An antibody Fv against the protein component of ribonuclease P

The binder covers a largely basic surface of the ribonuclease P protein component from Gammaproteobacteria, where the end of a strand runs into a loop beside a helix rich in arginine and histidine. All structures and effects on binding described here come from computer prediction, and none from the laboratory.

Target sequence: MPWRVWGALRVNNQVKWGTEPSRNPVDACLPRQVRLRRAGDFRNLFARPAISVDACFAVRARRNGDQPARLGLAVSKKCARRAVDRNRIKRVVRESFRCRRHRLHGIDLVVVCRQRAVTLPNSRLFPSLTAHWKRLCATS

Starting design: VH: QVQLVQSGAEVKKPGASVKVSCKASGYNLTDYAMHWVRQAPGQGLEWMGRILLADGDTKYAPRLQDRVTMTRDTSTSTVYMELSSLRSEDTAVYYCASTTNDNDYWGQGTTVTVSS VL: DVVMTQSPLSLPVTLGQPASISCKSSQSLLDSDSNTFLNWFQQRPGQSPRRLIYQISKRQPGVPDRFSGSGSGTDFTLKISRVEAEDVGVYYCLQQLPISWLFGQGTRLEIK

The predicted pose of the binder on its target:
């Protein structure tokens, strides 16, 4: 990738979705307040149609009344039979969300894994998620 | 114990600016919004706008957007509201507030008096 | 433009009697989730506002159970089952929207 393209994006340090700063790849642990944990929250989100869909993920969202964005994950055995694959998808989604969650302020969301996601490397999953986040920001 | 502590009362002349501070302690507000609400004497509450502490994103009430500026200093957990081109009708008590599903925090209020 | 309208604006009440305050939005919001972020605040004389009710009907911790909220759609109500002297003040509804807060005009509760 030509450094001039990335240099321009880096100089434009106003947070473009494709130019997130280097992050600690460590701890995928999101703060408790940004996780959807209650069954009622999941039921509410699944009562709505997906608002952003591609080959890898389907995203459902609702407004949360001026709270930090919260993330729920739906990575079923139908999507990914092996636990190692489910865990990989969960880590990728959480890391993508962690890096960009402040842009999603006021939105609760659930990311539903689709089978195609399992067959792709992380380098293809991150751009897919970034596109989903951009769409959510445009509609908020 | 969570506290929102605001700067002291101000007396200003028409045409001047005022900058009110709101410092949060005892709670990590980094992920949350801080709202500003004012109340003219004998009047109701008027929403002025809000700022997200994490990235400084702002939304302002349309009536005030030409004159209000909100900023923050994450290192001191402090939010600022600046209102320019003051008029006598800007005389009010100014509150900072952070209200979510589980939390309700309000500053003590800052009286700003605009008089010639 | 969505406007929150409270009634009555002035509410004299005898101690120990019930009180009821109405808050109506001028139109139904397209996103029904916006109506679930309806709050009620109390402002006692000389004090900052404090929240009594959030999400239409949930009491803030420490709020007496004589305060209750109800409603749906465009119509919301705050009830005080038995008014006490400490309840004197102005009551506001607040609709929290994604990009703004919409306050009602306030209802002044007084002991007659």
């Amino acid at each position: 990738m030509p450094w001039r393209v990335w240099g321009a994006l880096r100089v434009n340090n106003q947070v473009k979705w494709g130019t997130e700063p280097s992050r600690n790849p460590v701890d995928a642990c999101l703060p408790r307040q940004v996780r959807l944990r209650r069954a009622g929250d999941f039921r509410n989100l699944f009562a709505r149609p997906a608002i952003s869909v591609d080959a890898c993920f389907a995203v459902r969202a609702r407004r949360n009344g001026d709270q930090p964005a919260r993330l729920g994950l739906a990575v079923s055995k139908k999507c990914a039979r092996r636990a190692v694959d489910r865990n990989r998808i969960k880590r990728v989604v959480r890391e993508s969300f962690r890096c960009r969650r402040h842009r999603l302020h006021g939105i609760d969301l659930v990311v539903v894994c689709r089978q195609r996601a399992v067959t792709l490397p992380n380098s293809r999953l991150f751009p897919s998620l970034t596109a989903h986040w951009k769409r959510l920001c445009a509609t908020s | 114990q969570v506290q929102l502590v605001q700067s002291g009362a101000e007396v200003k002349k028409p045409g001047a600016s005022v900058k009110v501070s709101c410092k949060a302690s005892g709670y990590n507000l980094t992920d949350y919004a801080m709202h500003w609400v004012r109340q003219a004497p004998g009047q109701g509450l008027e929403w002025m706008g809000r700022i997200l502490l994490a990235d400084g994103d702002t939304k302002y009430a349309p009536r005030l957007q030409d004159r209000v500026t909100m900023t923050r200093d994450t290192s001191t957990s402090t939010v600022y509201m600046e209102l320019s081109s003051l008029r006598s009708e800007d005389t009010a008590v100014y509150y900072c507030a952070s209200t979510t599903n589980d939390n309700d925090y309000w500053g003590q209020g800052t009286t700003v008096t605009v008089s010639s | 433009d969505v406007v929150m309208t409270q009634s009555p604006l002035s509410l004299p009440v005898t101690l120990g009697q019930p009180a009821s305050i109405s808050c109506k939005s001028s139109q139904s919001l397209l996103d029904s989730d916006s109506n679930t972020f309806l709050n009620w605040f109390q402002q006692r004389p000389g004090q900052s506002p404090r929240r009594l009710i959030y999400q239409i009907s949930k009491r803030q911790p420490g709020v007496p159970d004589r305060f209750s909220g109800s409603g749906s759609g465009t119509d919301f109500t705050l009830k005080i089952s038995r008014v006490e002297a400490e309840d004197v003040g102005v009551y506001y509804c607040l609709q929290q929207l994604p990009i703004s807060w919409l306050f009602g005009q306030g209802t002044r509760l007084e002991i007659k």

Residues are numbered sequentially along each chain, without an antibody numbering scheme. Binder residues are marked heavy-chain or light-chain, and unmarked residues belong to the target.

At the outset, light-chain F37 lies across R63, N64 and G65, and light-chain P98 meets R63. Heavy-chain H35 hydrogen-bonds to D66, and heavy-chain Y32 rests on P68. Heavy-chain D31, light-chain D31 and light-chain D33 form salt bridges with R101, R63 and R48, respectively. Each step is compared with the working design, the best so far, and its mutations are discarded unless stated otherwise.

The first step examines heavy-chain L52->I with light-chain T36->K. Predicted binding is enhanced, and the pair enters the working design. Isoleucine keeps leucine's contact with H105, while the lysine makes no lasting contact. The binder shifts, bringing heavy-chain D55 against H102 and light-chain D33 against R62 and the R63 backbone. The gain may come from this new seating.

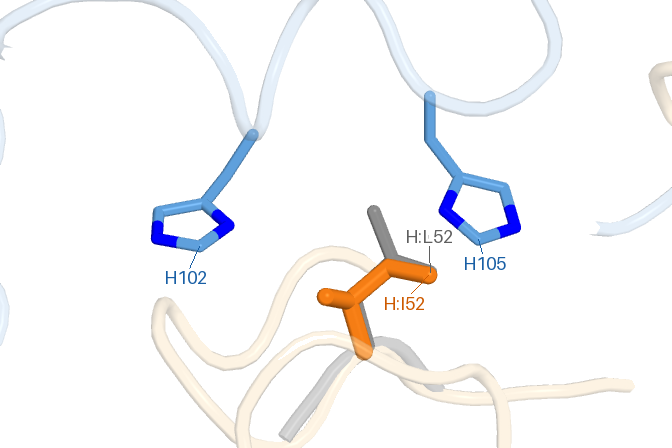
Heavy-chain L52->I near H102 and H105, with the old side chain gray, the new one orange and target residues blue. Dashes in these pictures mark polar contacts in a single prediction; a bond that most other predictions lack is treated as absent in the text.

The binder bearing light-chain N35->D and Q96->L performs like the working design in the prediction. The aspartate, like the asparagine, stays clear of the target. Leucine trades a glancing contact with D66 for packing against G65. At Q67, a backbone hydrogen bond replaces the packing of heavy-chain T100 and N101, so gains and losses may cancel.

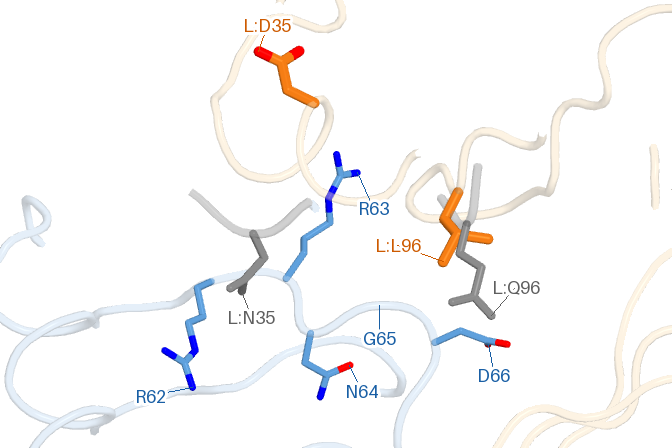
Light-chain Q96->L and N35->D with target residues R62 to D66.

If heavy-chain Y32->A and T100->Q are made with light-chain L29->I and D31->Q, binding is likely to be far poorer. Alanine cannot reach P68, where the aromatic ring sat, and the heavy-chain glutamine only grazes Q67, which threonine pressed against. The shift also brings light-chain K36 near the like-charged R62. Any of these could contribute.

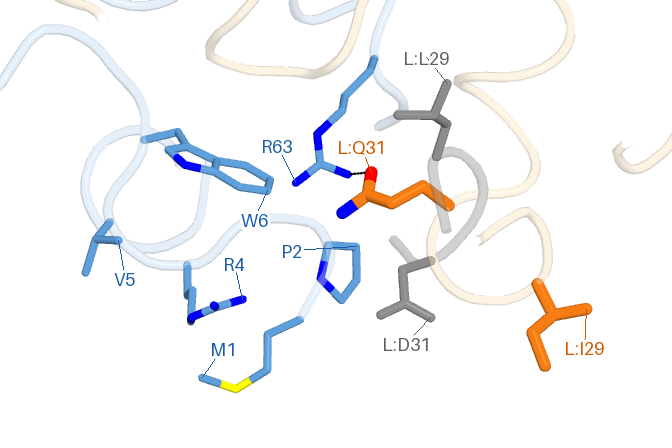
Light-chain D31->Q and L29->I with R63 and the target's N-terminal residues.

Heavy-chain A54->E with light-chain Q27->K strongly disfavors predicted binding. No reliable placement of the binder emerges, so new contacts cannot be read. The alanine sat against H102 and the glutamine made no stable contact, suggesting that glutamate may be too large for its site.

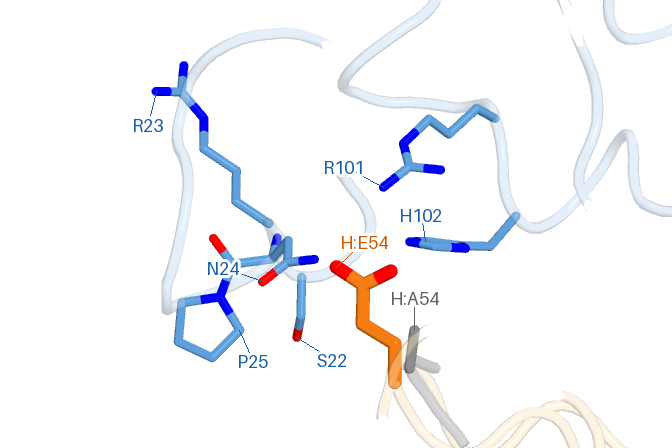
Heavy-chain A54->E, overlaid on the earlier pose, near R101, H102 and S22 to P25.

With heavy-chain D31->T and light-chain L30->I, N35->T and I99->M, modelled binding deteriorates sharply. The heavy-chain threonine still touches P68 but gives up H102 and the salt bridge to R101. The light-chain mutations add only a brush with S140, making the lost charge pair the likeliest cause.

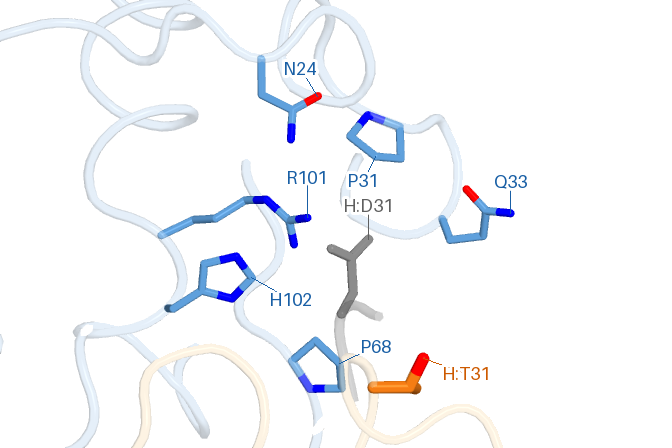
Heavy-chain D31->T near P68, R101 and H102.

The next step examines heavy-chain Y32->L with light-chain P98->A. Predicted binding is diminished. Alanine preserves the contact with R63, but leucine loses P68, and heavy-chain D31 slips off H102. A flat ring may suit the target's proline better than a branched side chain does.

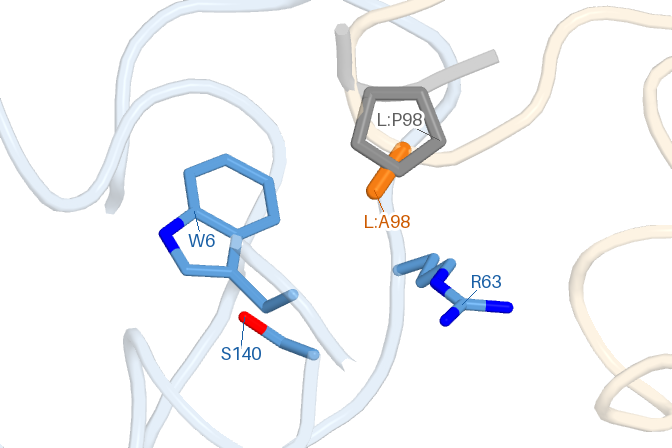
Light-chain P98->A near W6, R63 and S140.

The binder bearing light-chain Q96->H and P98->R is predicted to underperform the working design. Histidine settles against G65, while arginine keeps proline's contact with R63 but puts positive charges side by side. Repulsion is a plausible cause, and light-chain D33 also loses its packing with R63.

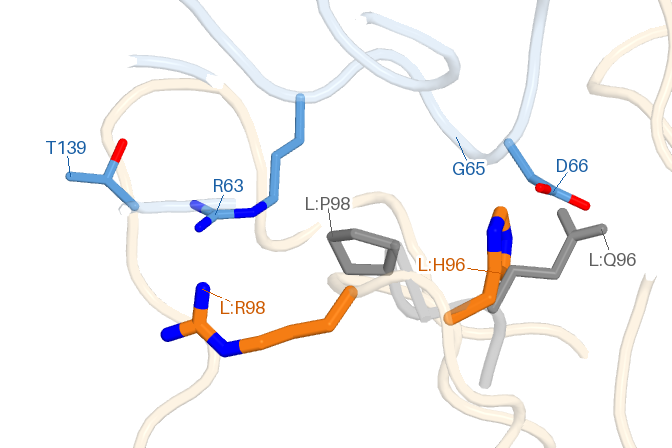
Light-chain P98->R and Q96->H near R63, G65 and D66.

If heavy-chain Y32->F, I52->R, A54->I and D55->N are made, binding is likely to be much poorer. The model cannot place this binder with any certainty. The original residues met P68, H105, H102 and R103. Adding bulk and positive charge while removing an acid probably suits this basic helix badly, though the four effects cannot be separated.

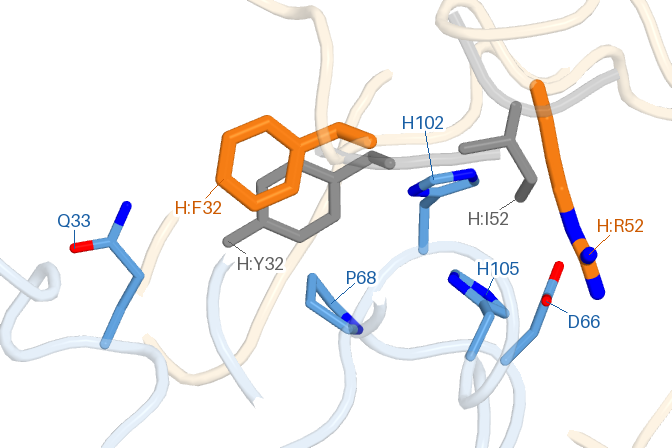
Heavy-chain I52->R and Y32->F with D66, P68, H102 and H105.

Heavy-chain D57->I with light-chain Q96->I favors predicted binding, and both join the working design. The heavy-chain isoleucine exchanges a salt bridge to R103 for packing against H102 and R103, and heavy-chain I52 now reaches H102 too. The light-chain isoleucine only skims G65 and D66. An exposed salt bridge competes with water, so nonpolar cover over the helix may be worth more.

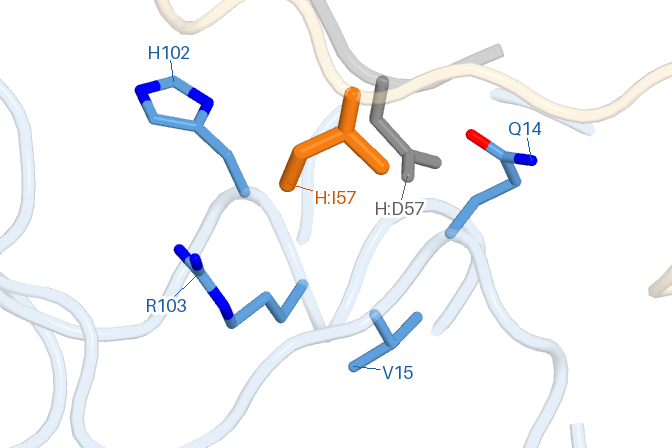
Heavy-chain D57->I near H102 and R103.

For heavy-chain H35->N and A54->L, computed binding falls steeply. The shorter asparagine loses the hydrogen bond to D66. Leucine still meets H102, but heavy-chain D31 and I52 leave it, and heavy-chain I57 leaves R103. The extra bulk may push the helix away, consistent with the other enlargements of heavy-chain A54, although none is tested alone.

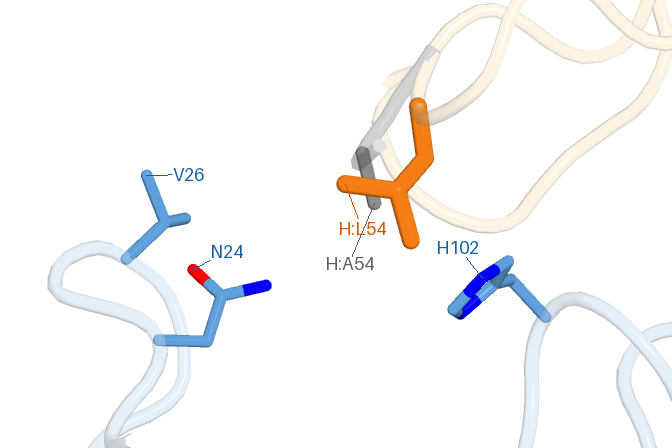
Heavy-chain A54->L near N24, V26 and H102.

Now heavy-chain Y32->S and T99->N are examined with light-chain D31->I and D33->E. Predicted binding is reduced. Serine gives up P68. The longer glutamate keeps the R48 salt bridge but loses both packing and a backbone hydrogen bond at R63. The other two mutations alter few contacts, so these losses seem the likelier explanation.

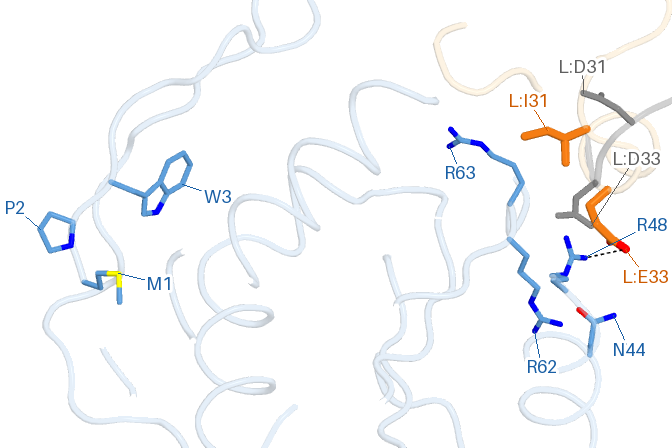
Light-chain D33->E and D31->I near R48, R62 and R63.

The binder bearing light-chain D31->W and W101->Y falls far below the working design in the prediction. The new tryptophan makes no stable contact, while tyrosine turns a faint touch on D66 into packing and a hydrogen bond. These contacts do not explain the decline.

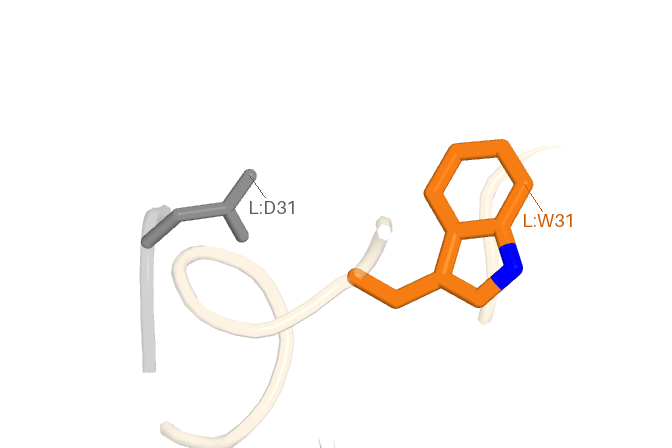
Light-chain D31->W, with no target residue close enough to be drawn.

If heavy-chain T100->Y and light-chain S34->V are made, binding is likely to be comparable. Tyrosine only grazes D66 and Q67, as threonine does. Valine sits more firmly against R63 than serine, and heavy-chain N101 gains a hydrogen bond to Q67, but neither brings an evident advantage.

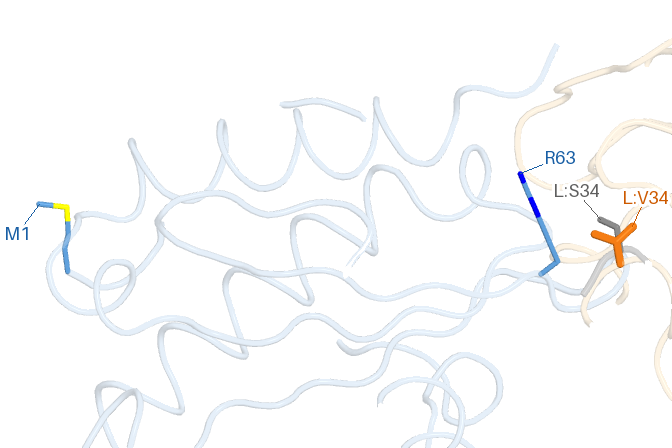
Light-chain S34->V near M1 and R63.

Heavy-chain D31->S with light-chain F37->M greatly disfavors modelled binding. Serine reduces the R101 salt bridge to a hydrogen bond and loses H102. Methionine keeps N64 and G65 but misses R63, which the ring covered. Both sides of the interface suffer, and the result again hints that R101 prefers a charged partner.

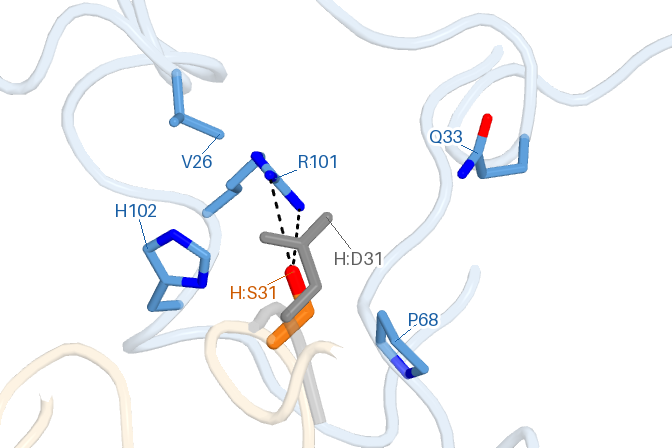
Heavy-chain D31->S near P68, R101 and H102.

With heavy-chain I52->N and light-chain W101->Y, predicted binding deteriorates markedly. Asparagine retains H105 but loses H102, suggesting that a nonpolar side chain fits these histidines better. D66 again gains a hydrogen bond from the tyrosine, plus a salt bridge from heavy-chain R50. Since both designs with this tyrosine fare badly, it may share the blame.

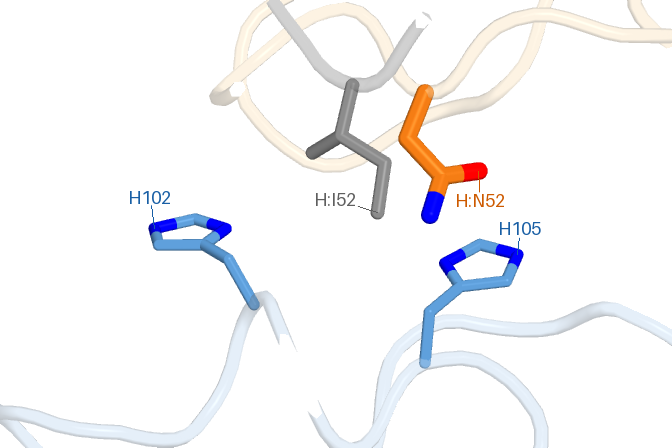
Heavy-chain I52->N near H102 and H105.

This step examines heavy-chain T58->N with light-chain D31->I. Computed binding is diminished. Neither position holds a lasting contact before or after, so the contacts offer no explanation. Every design lacking an acid at light-chain 31 has fared worse, which may reflect longer-range attraction to the basic target.

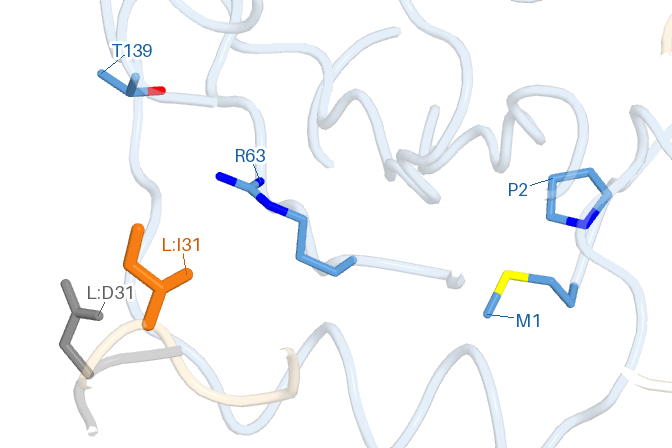
Light-chain D31->I near M1, P2, R63 and T139.

The binder bearing heavy-chain D55->G and T100->V with light-chain D31->E and L97->G is predicted to outperform the working design, and all four are kept. The heavy-chain glycine surrenders contact with H102 and a salt bridge to R103, while the glutamate preserves negative charge without a stable contact. Valine and the light-chain glycine lightly touch Q67 and R63, respectively. Heavy-chain T99 and N101 gain backbone hydrogen bonds to Q67. The glycines may let the loops settle better, but no single mutation can be credited.

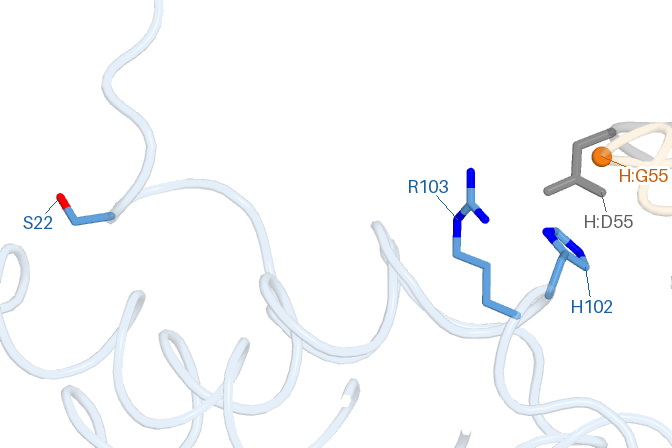
Heavy-chain D55->G near S22, H102 and R103.

This design is the best overall, with a confidently modelled interface and predicted binding far better than at the start. It carries heavy-chain L52->I, D55->G, D57->I and T100->V, and light-chain D31->E, T36->K, Q96->I and L97->G.

Final design: VH: QVQLVQSGAEVKKPGASVKVSCKASGYNLTDYAMHWVRQAPGQGLEWMGRIILAGGITKYAPRLQDRVTMTRDTSTSTVYMELSSLRSEDTAVYYCASTVNDNDYWGQGTTVTVSS VL: DVVMTQSPLSLPVTLGQPASISCKSSQSLLESDSNKFLNWFQQRPGQSPRRLIYQISKRQPGVPDRFSGSGSGTDFTLKISRVEAEDVGVYYCLQIGPISWLFGQGTRLEIK

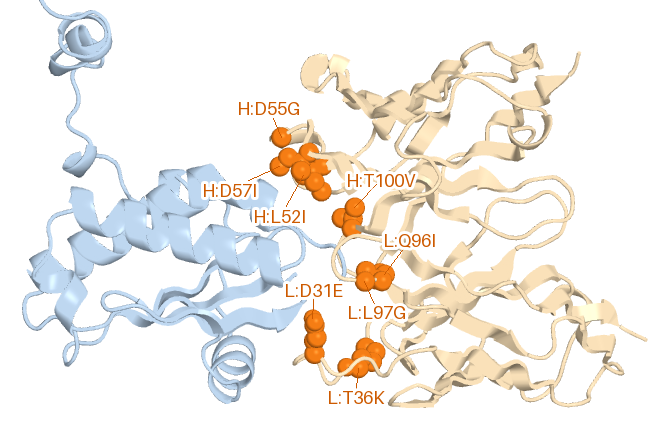
The final complex, with the target pale blue, the binder pale orange and side chains that differ from the start as orange spheres.

On the target's helix, the predictions favor aspartate at heavy-chain 31 to pair with R101, isoleucines at heavy-chain 52 and 57 to cover H102, R103 and H105, and a small alanine at heavy-chain 54. Along the strand and loop, they favor heavy-chain Y32 against P68, heavy-chain H35 bonded to D66, heavy-chain backbone hydrogen bonds to Q67, and light-chain F37, I96 and P98 over R63 to D66. Light-chain D33 suits R48, and an acid seems useful at light-chain 31, whereas the salt bridges to R103 appear dispensable.

The predictions argue against bulk at heavy-chain 54, polar residues at heavy-chain 52, loss of the heavy-chain Y32 ring or D31 charge, positive charge beside R63, and tyrosine at light-chain 101. Because the mutations always come in groups, each preference remains an inference.